User: The target is a DUF4296 domain-containing protein from a Lentimicrobiaceae bacterium: MEIKRLKILALTVLLFLMSCDNNSKEKTTVPSVVLTEKQMVDIITDVQIIEQAINYRRGKNIKITNLKTKGFDAVFDHYGITDSIFLENLDYYNSNPVLMKSIMDSVNVYFKSMKNTEEMK

The starting minibinder has 77 residues: SSDKEFREKQEAALESFREAVESGNYSAEELIKLIQEAGDELVDFAADNDLPAISFLAVNKVVDEFEEVLKEALAAQ

This is the structural model for those sequences.
């Protein structure tokens, strides 16, 4: 479980870098639960929020273990999915760069909207 | 509501930390540990109550407030 949490962090950072995915991902396998593009936008946005919270603490040398575990679990539980299902869908959409770019463009727009509502305490 | 309770927990944690700093009864290492424990409790509350993901960023702001309290106390010494 913890290894998958670390992979989720690395994978979301890699999404920004995967514009030229040259690994031969022969498995363009349909996920066992197919998430819509809107669901992917919402989930990725929330995952990036958790990553920002973690990066802030890491930059201040504050313990991150509890936030990392609880933050990602809370996001996936909120959407009623597992990290495995999320990773399957990331692989699926990443195999179609046009769709993945559309998702990530929407994440950026949605993320800006979330910042404008920083009244969450 | 959980959102109101979260804000109240943030304020109570900050007040408790300020009292701990002003008491002079805690070493610097103990105060740092209190900051970390308060942050963990707020994260746990946000997760346990299905608060929006942005709430986890708000915990970091509370940690900043704790650090400011500590800096002010050290400067005033």
């Amino acid at each position: 479980m913890e290894i998958k949490r670390l992979k989720i962090l690395a994978l979301t950072v890699l999404l920004f870098l995967m514009s030229c995915d040259n690994n031969s991902k022969e498995k363009t396998t349909v996920p066992s639960v197919v998430l819509t593009e809107k669901q992917m936008v919402d989930i990725i946005t929330d995952v990036q929020i958790i990553e920002q919270a973690i990066n802030y603490r890491r930059g201040k040398n504050i313990k991150i273990t509890n936030l990392k575990t609880k933050g990602f679990d809370a996001v996936f539980d909120h959407y009623g999915i597992t990290d495995s299902i999320f990773l399957e869908n990331l692989d699926y959409y990443n195999s179609n760069p046009v769709l993945m770019k559309s998702i990530m463009d929407s994440v950026n727009v949605y993320f800006k909207s979330m910042k404008n509502t920083e009244e969450m305490k | 509501s959980s959102d109101k309770e979260f804000r109240e927990k943030q304020e109570a944690a900050l007040e408790s930390f300020r009292e701990a700093v002003e008491s002079g009864n805690y070493s610097a290492e103990e105060l740092i540990k209190l900051i970390q424990e308060a942050g963990d409790e707020l994260v746990d509350f946000a997760a346990d109550n299905d608060l929006p993901a942005i709430s986890f960023l708000a915990v970091n702001k509370v940690v900043d407030e704790f650090e400011e309290v500590l800096k002010e106390a050290l400067a005033a010494q």

Where do they meet?

Reply: Binder helices 2 and 3 cover a mostly helical target patch, with nonpolar Ile49, Ile50, Ala53 and Leu67 bordered by Tyr56, Arg57, Asn66 and Lys70. All structures here are predicted, and the outcomes come from scoring their interfaces rather than from measurement.

User: What happens with F6W, A53L and I54V together?

Reply: The design is far inferior by the score. Binder Ala53, in helix 3, originally rests against target Asp46 and Ile49, while binder Ile54 grazes the target and Phe6 makes no lasting contact. With the swaps, the binder cannot be placed reliably. Crowding at 53 is plausible, but no swap is isolated.

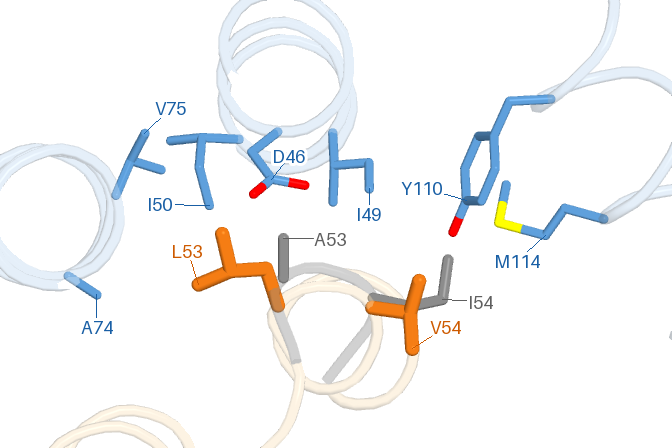
A53L and I54V near target Asp46 and Ile49, with old side chains gray, new ones orange and target residues blue. Here and below, any dashes link polar atoms that lie close in one sampled model; a bond that most other predictions lack is treated as absent in the text.

User: And Q10R, A47L and D64L?

Reply: By the score, this is inferior to the start. Binder position 10 stays off the interface, and Leu47 gains packing against target Lys70 and Ala74. Binder Leu64 still touches target Tyr56 but loses the aspartate's hydrogen bond to it and salt bridge to target Lys60, which may outweigh that gain.

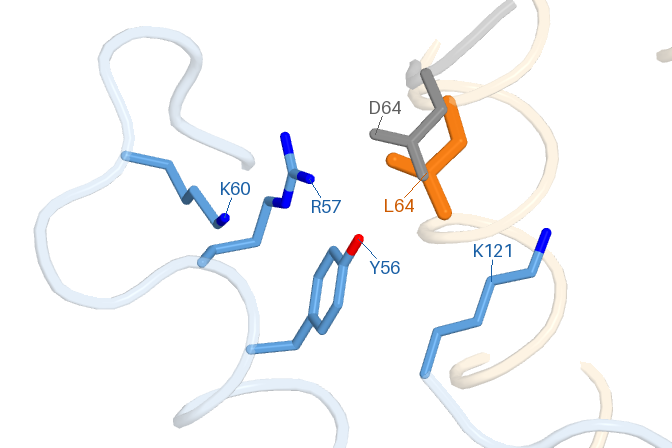
D64L beside target Tyr56 and Lys60.

User: What about I32T, Q36E and L57F?

Reply: This design is superior by the score and becomes the running best, carrying all three swaps forward. Binder Phe57 keeps leucine's contacts with target Gln52 and Ala53, though not Ile49, and binder Ile54 now reaches target Met114. Binder positions 32 and 36 make little or no contact, so the ring is a likely but unproven contributor.

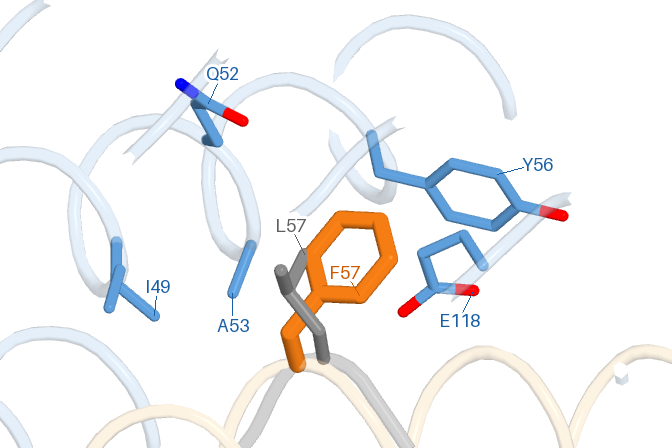
L57F with target Ile49, Gln52 and Ala53.

User: How does N60Y do on that background?

Reply: It comes out inferior by the score. Binder Asn60, in helix 3, hydrogen-bonds to the target's Arg57 and Ala53 backbone. Tyrosine lies against both but makes neither bond, suggesting that packing cannot replace the small amide's polar contacts.

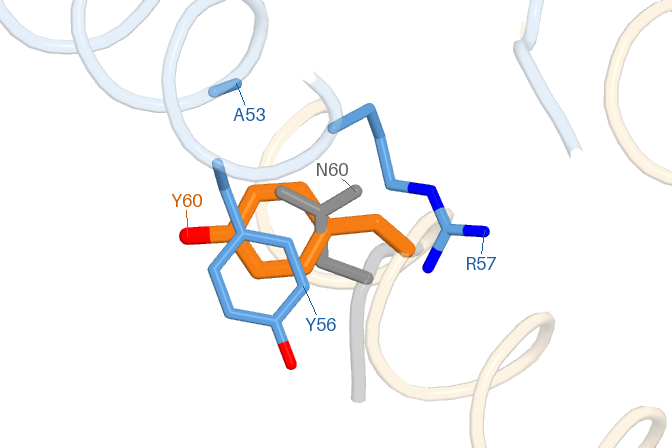
N60Y among target Ala53, Tyr56 and Arg57.

User: What does F57D do?

Reply: The score rates it far inferior, and no dependable complex emerges. The binder loses the ring that covers target Gln52 and Ala53, and burying a short, charged side chain there is probably costly.

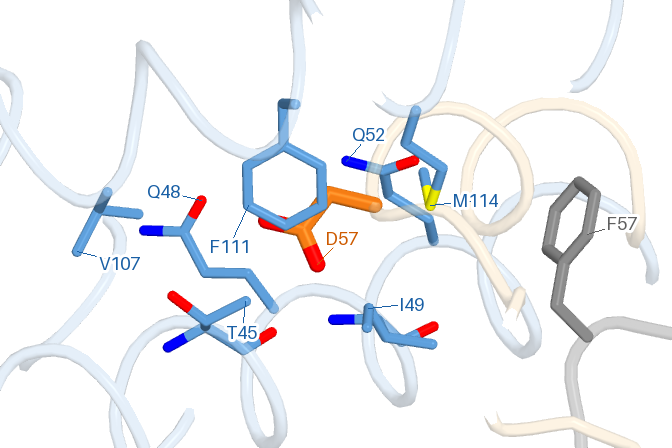
F57D overlaid on the earlier pose, near target Ile49, Gln52 and Met114.

User: And N60F?

Reply: It is far inferior to the running best by the score. Phenylalanine touches target Ala53, Tyr56, Arg57 and Leu67, yet asparagine's hydrogen bonds vanish again. The contacts do not explain why it fares worse than tyrosine.

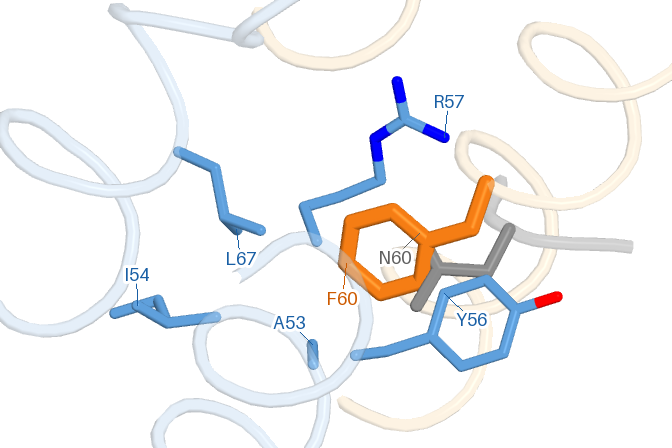
N60F with target Ala53, Tyr56, Arg57 and Leu67.

User: How about F56D?

Reply: This swap is far inferior by the score, with no reliable placement. Binder Phe56, in helix 3, sits among target Ile50, Leu67, Gly71 and Ala74. A carboxylate there would presumably shed its water without finding a polar partner.

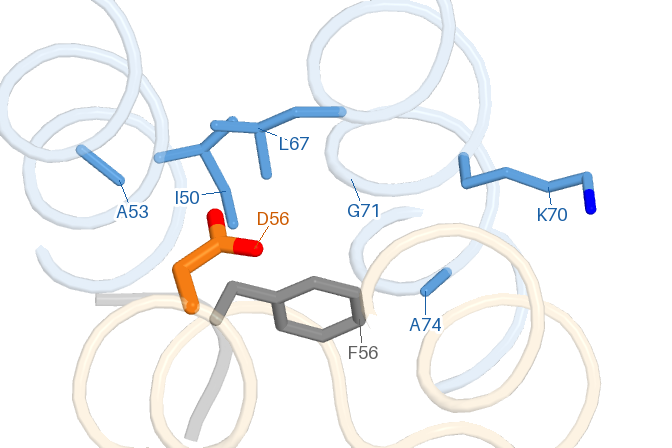
F56D overlaid on the earlier pose, near target Ile50, Leu67 and Ala74.

User: What comes of A53V?

Reply: The result is inferior by the score. Valine keeps alanine's contacts with target Asp46 and Ile49 and adds Ile50, but Asp50 in the binder's loop loses its hydrogen bond and packing with target His78. The branched side chain may prop this end of the interface open.

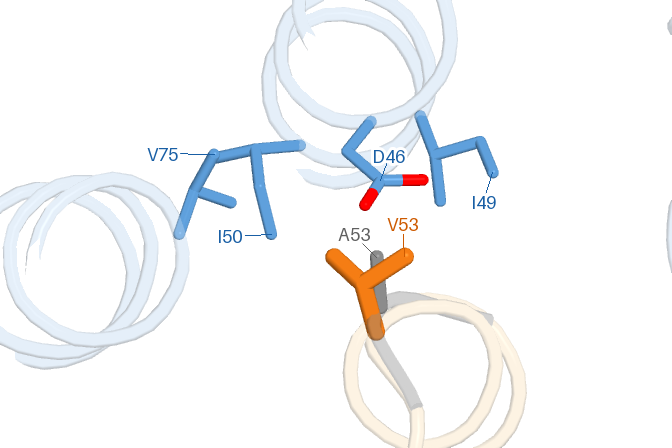
A53V beside target Asp46, Ile49 and Ile50.

User: And A53P with V59Y and K61A?

Reply: Together they are far inferior by the score. Binder Pro53 still meets target Asp46 and Ile49, and binder positions 59 and 61 lose only glancing contacts. That hardly explains the drop, though the swaps might disturb helix 3 itself.

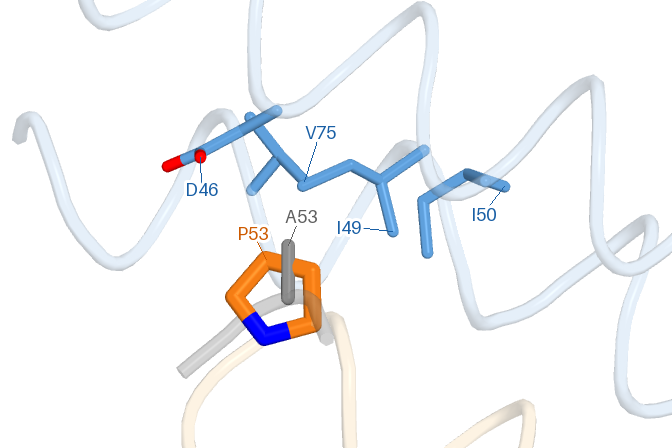
A53P near target Asp46, Ile49 and Ile50.

User: How does V43W fare?

Reply: By the score, it is inferior. Binder Val43, in helix 2, leans on target Leu67 and Lys70. Tryptophan reaches target Ala53 and hydrogen-bonds to the Leu67 backbone, but binder Phe56 loses contact with that leucine. The two rings may compete for space.

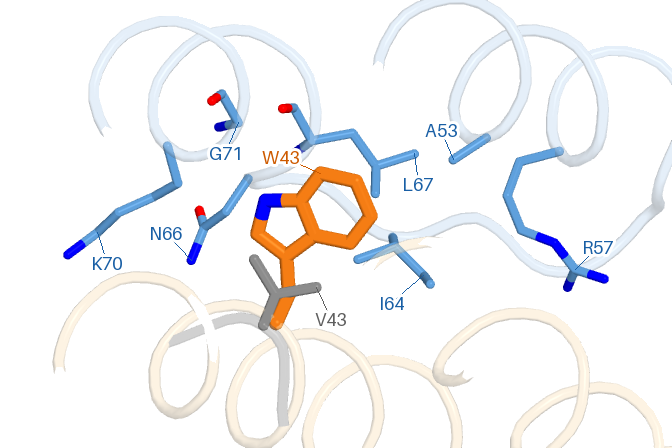
V43W with target Ala53, Leu67 and Lys70.

User: What about G39E?

Reply: The design is about level by the score, so glycine stays. Binder position 39 goes from brushing target Arg57 to brushing Ile64 and Leu67. Polar contacts form and break elsewhere, perhaps cancelling out.

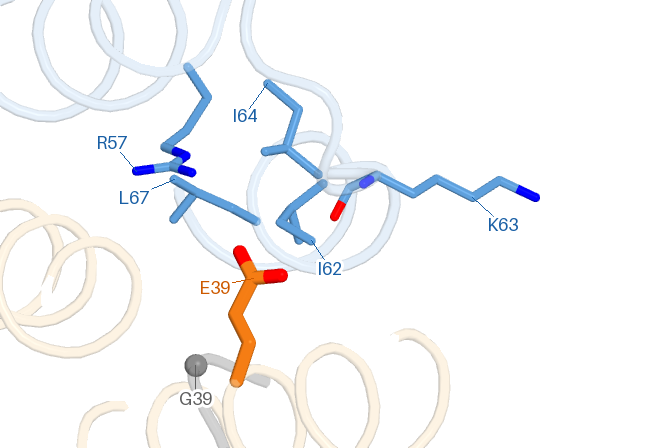
G39E near target Arg57, Ile64 and Leu67.

User: And E36L, F56L and N60H?

Reply: That combination is far inferior by the score and yields no trustworthy arrangement. It alters the binder's Phe56 packing, Asn60 hydrogen bonds and Glu36's slight touch on target Lys63. Losing asparagine fits the earlier results at 60, but the effects cannot be separated.

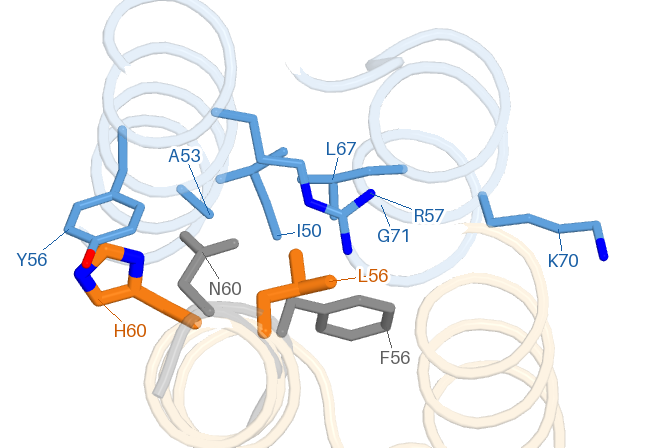
F56L and N60H overlaid on the earlier pose, near target Ile50, Arg57 and Leu67.

User: What happens with E36M, D40I and A53I?

Reply: These are also far inferior by the score, leaving the binder's position uncertain. Binder Glu36 is marginal, but Asp40 forms a salt bridge with target Lys63 and rests on Asn66. Isoleucine removes that charge at 40 and adds bulk at 53, and either could hurt.

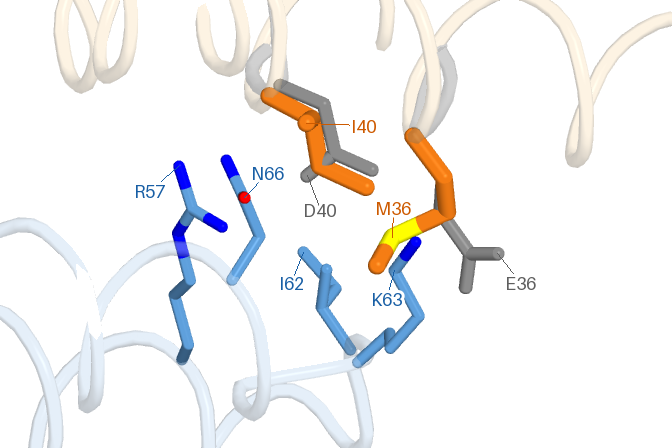
D40I and E36M overlaid on the earlier pose, near target Lys63 and Asn66.

User: What does F56A do?

Reply: It is superior by the score and joins the running best. Where the ring was well packed, alanine only grazes target Ile50, Ala53 and Leu67, and the binder shifts. Its Thr32 and Ile35 now meet target Ile62, and its Asp40 hydrogen-bonds to the target's Thr65 backbone, although salt bridges to target Lys60 and Lys63 go. A small, uncharged residue may let the helices settle in a way aspartate or leucine would not. The same new contacts appear with N60Y and N60F, so they cannot be the whole explanation.

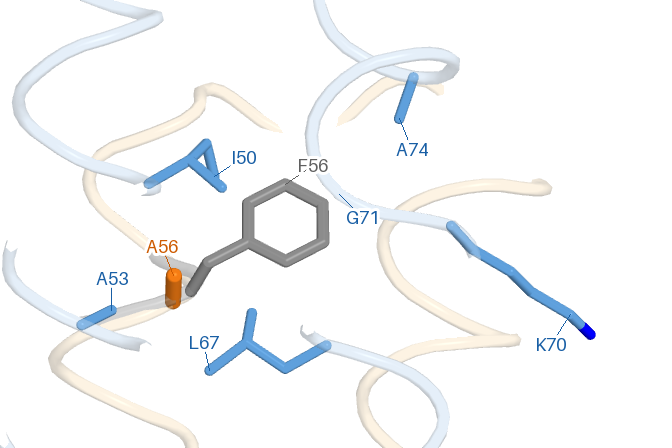
F56A among target Ile50, Ala53 and Leu67.

User: From there, what about D40L?

Reply: The design is far inferior by the score, with no convincing complex. Binder Asp40, in helix 2, hydrogen-bonds to the backbone of target Thr65 and Asn66. Aspartate suits exposed backbone amides at the start of a helix, and leucine's inability to bond with them probably explains the loss.

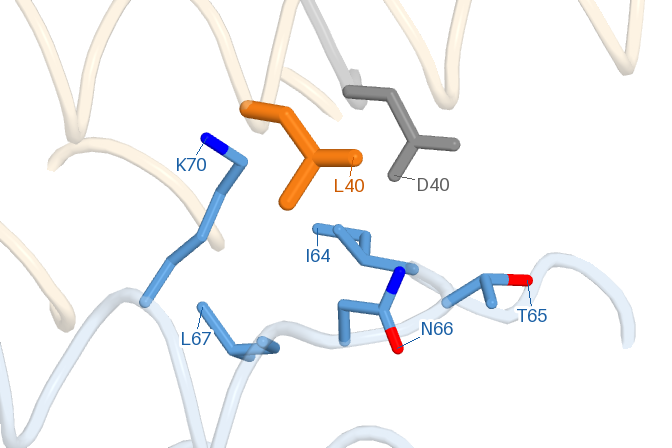
D40L beside target Thr65 and Asn66.

User: And V59S?

Reply: By the score, it is far inferior. Binder Val59 only skims target Ile64, and serine makes no stable contact. Yet binder helix 2 loses its packing against target Ile62 and its bond to the Thr65 backbone, so valine may help hold the binder's helices in position.

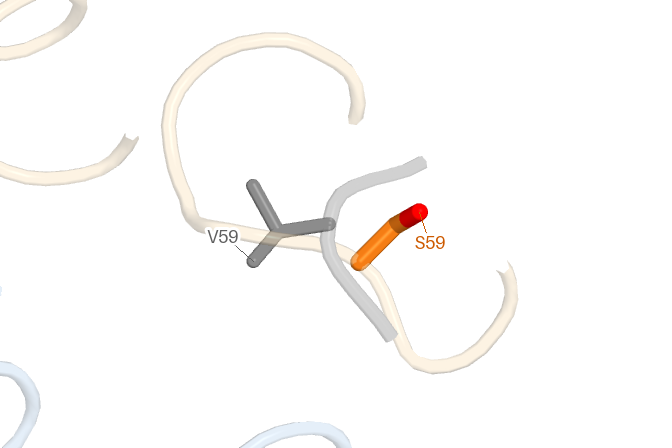
V59S, with the old binder overlaid on the new pose.

User: How does I54E turn out?

Reply: It proves superior by the score and is carried forward. Binder Ile54 now lies only loosely against target Ile49, Tyr110 and Met114. Glutamate packs against Ile49 and hydrogen-bonds to Tyr110, apparently outweighing repulsion from nearby target Asp46.

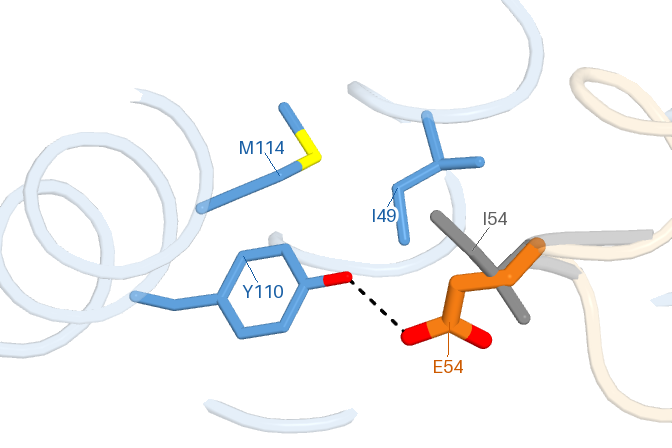
I54E with target Ile49, Tyr110 and Met114.

User: What about T32I?

Reply: The score is essentially unchanged, so threonine stays. Binder Thr32 sits against target Ile62, while the restored isoleucine just brushes Asn61 and Ile62. This suggests that I32T matters little, at least in this background.

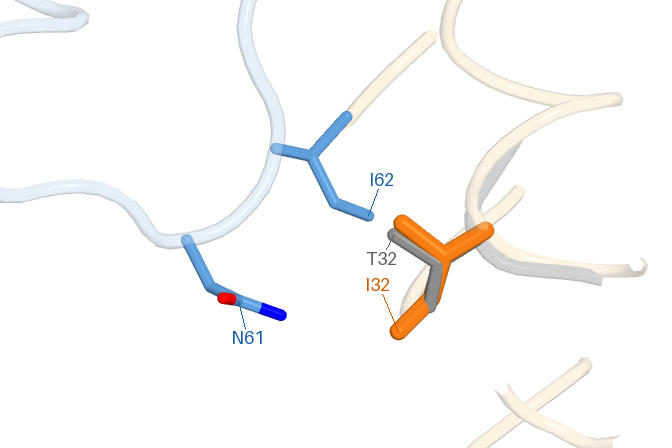
T32I near target Asn61 and Ile62.

User: Which design is best overall?

Reply: The one with I32T, Q36E, I54E, F56A and L57F, which is far superior to the start by the score and has a confidently predicted interface: SSDKEFREKQEAALESFREAVESGNYSAEELTKLIEEAGDELVDFAADNDLPAESAFAVNKVVDEFEEVLKEALAAQ

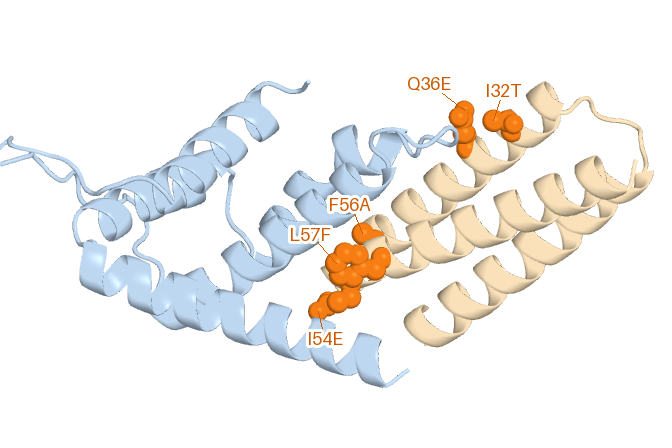
The final complex, with the target pale blue, the binder pale orange and side chains that differ from the start as orange spheres.

User: So what does this target want from a binder?

Reply: The predictions favor short polar side chains that bond to the target's backbone: binder Asp40 at target Thr65 and Asn66, and binder Asn60 at target Ala53. Around them, they favor nonpolar packing from binder Phe57 over target Ile49, Gln52 and Ala53, and from binder Val43 against target Leu67. Binder Glu54 and Asp64 hydrogen-bond to target Tyr110 and Tyr56 respectively, though Asp64 is never varied alone.

On the binder, alanine does best of the residues tried at 53 and 56, and valine is worth keeping at 59 despite its slight contact. The predictions disfavor aspartate at 56 or 57, rings at 60, nonpolar replacements at 40, and extra bulk at 43 or 53, even when the larger side chain touches more of the target.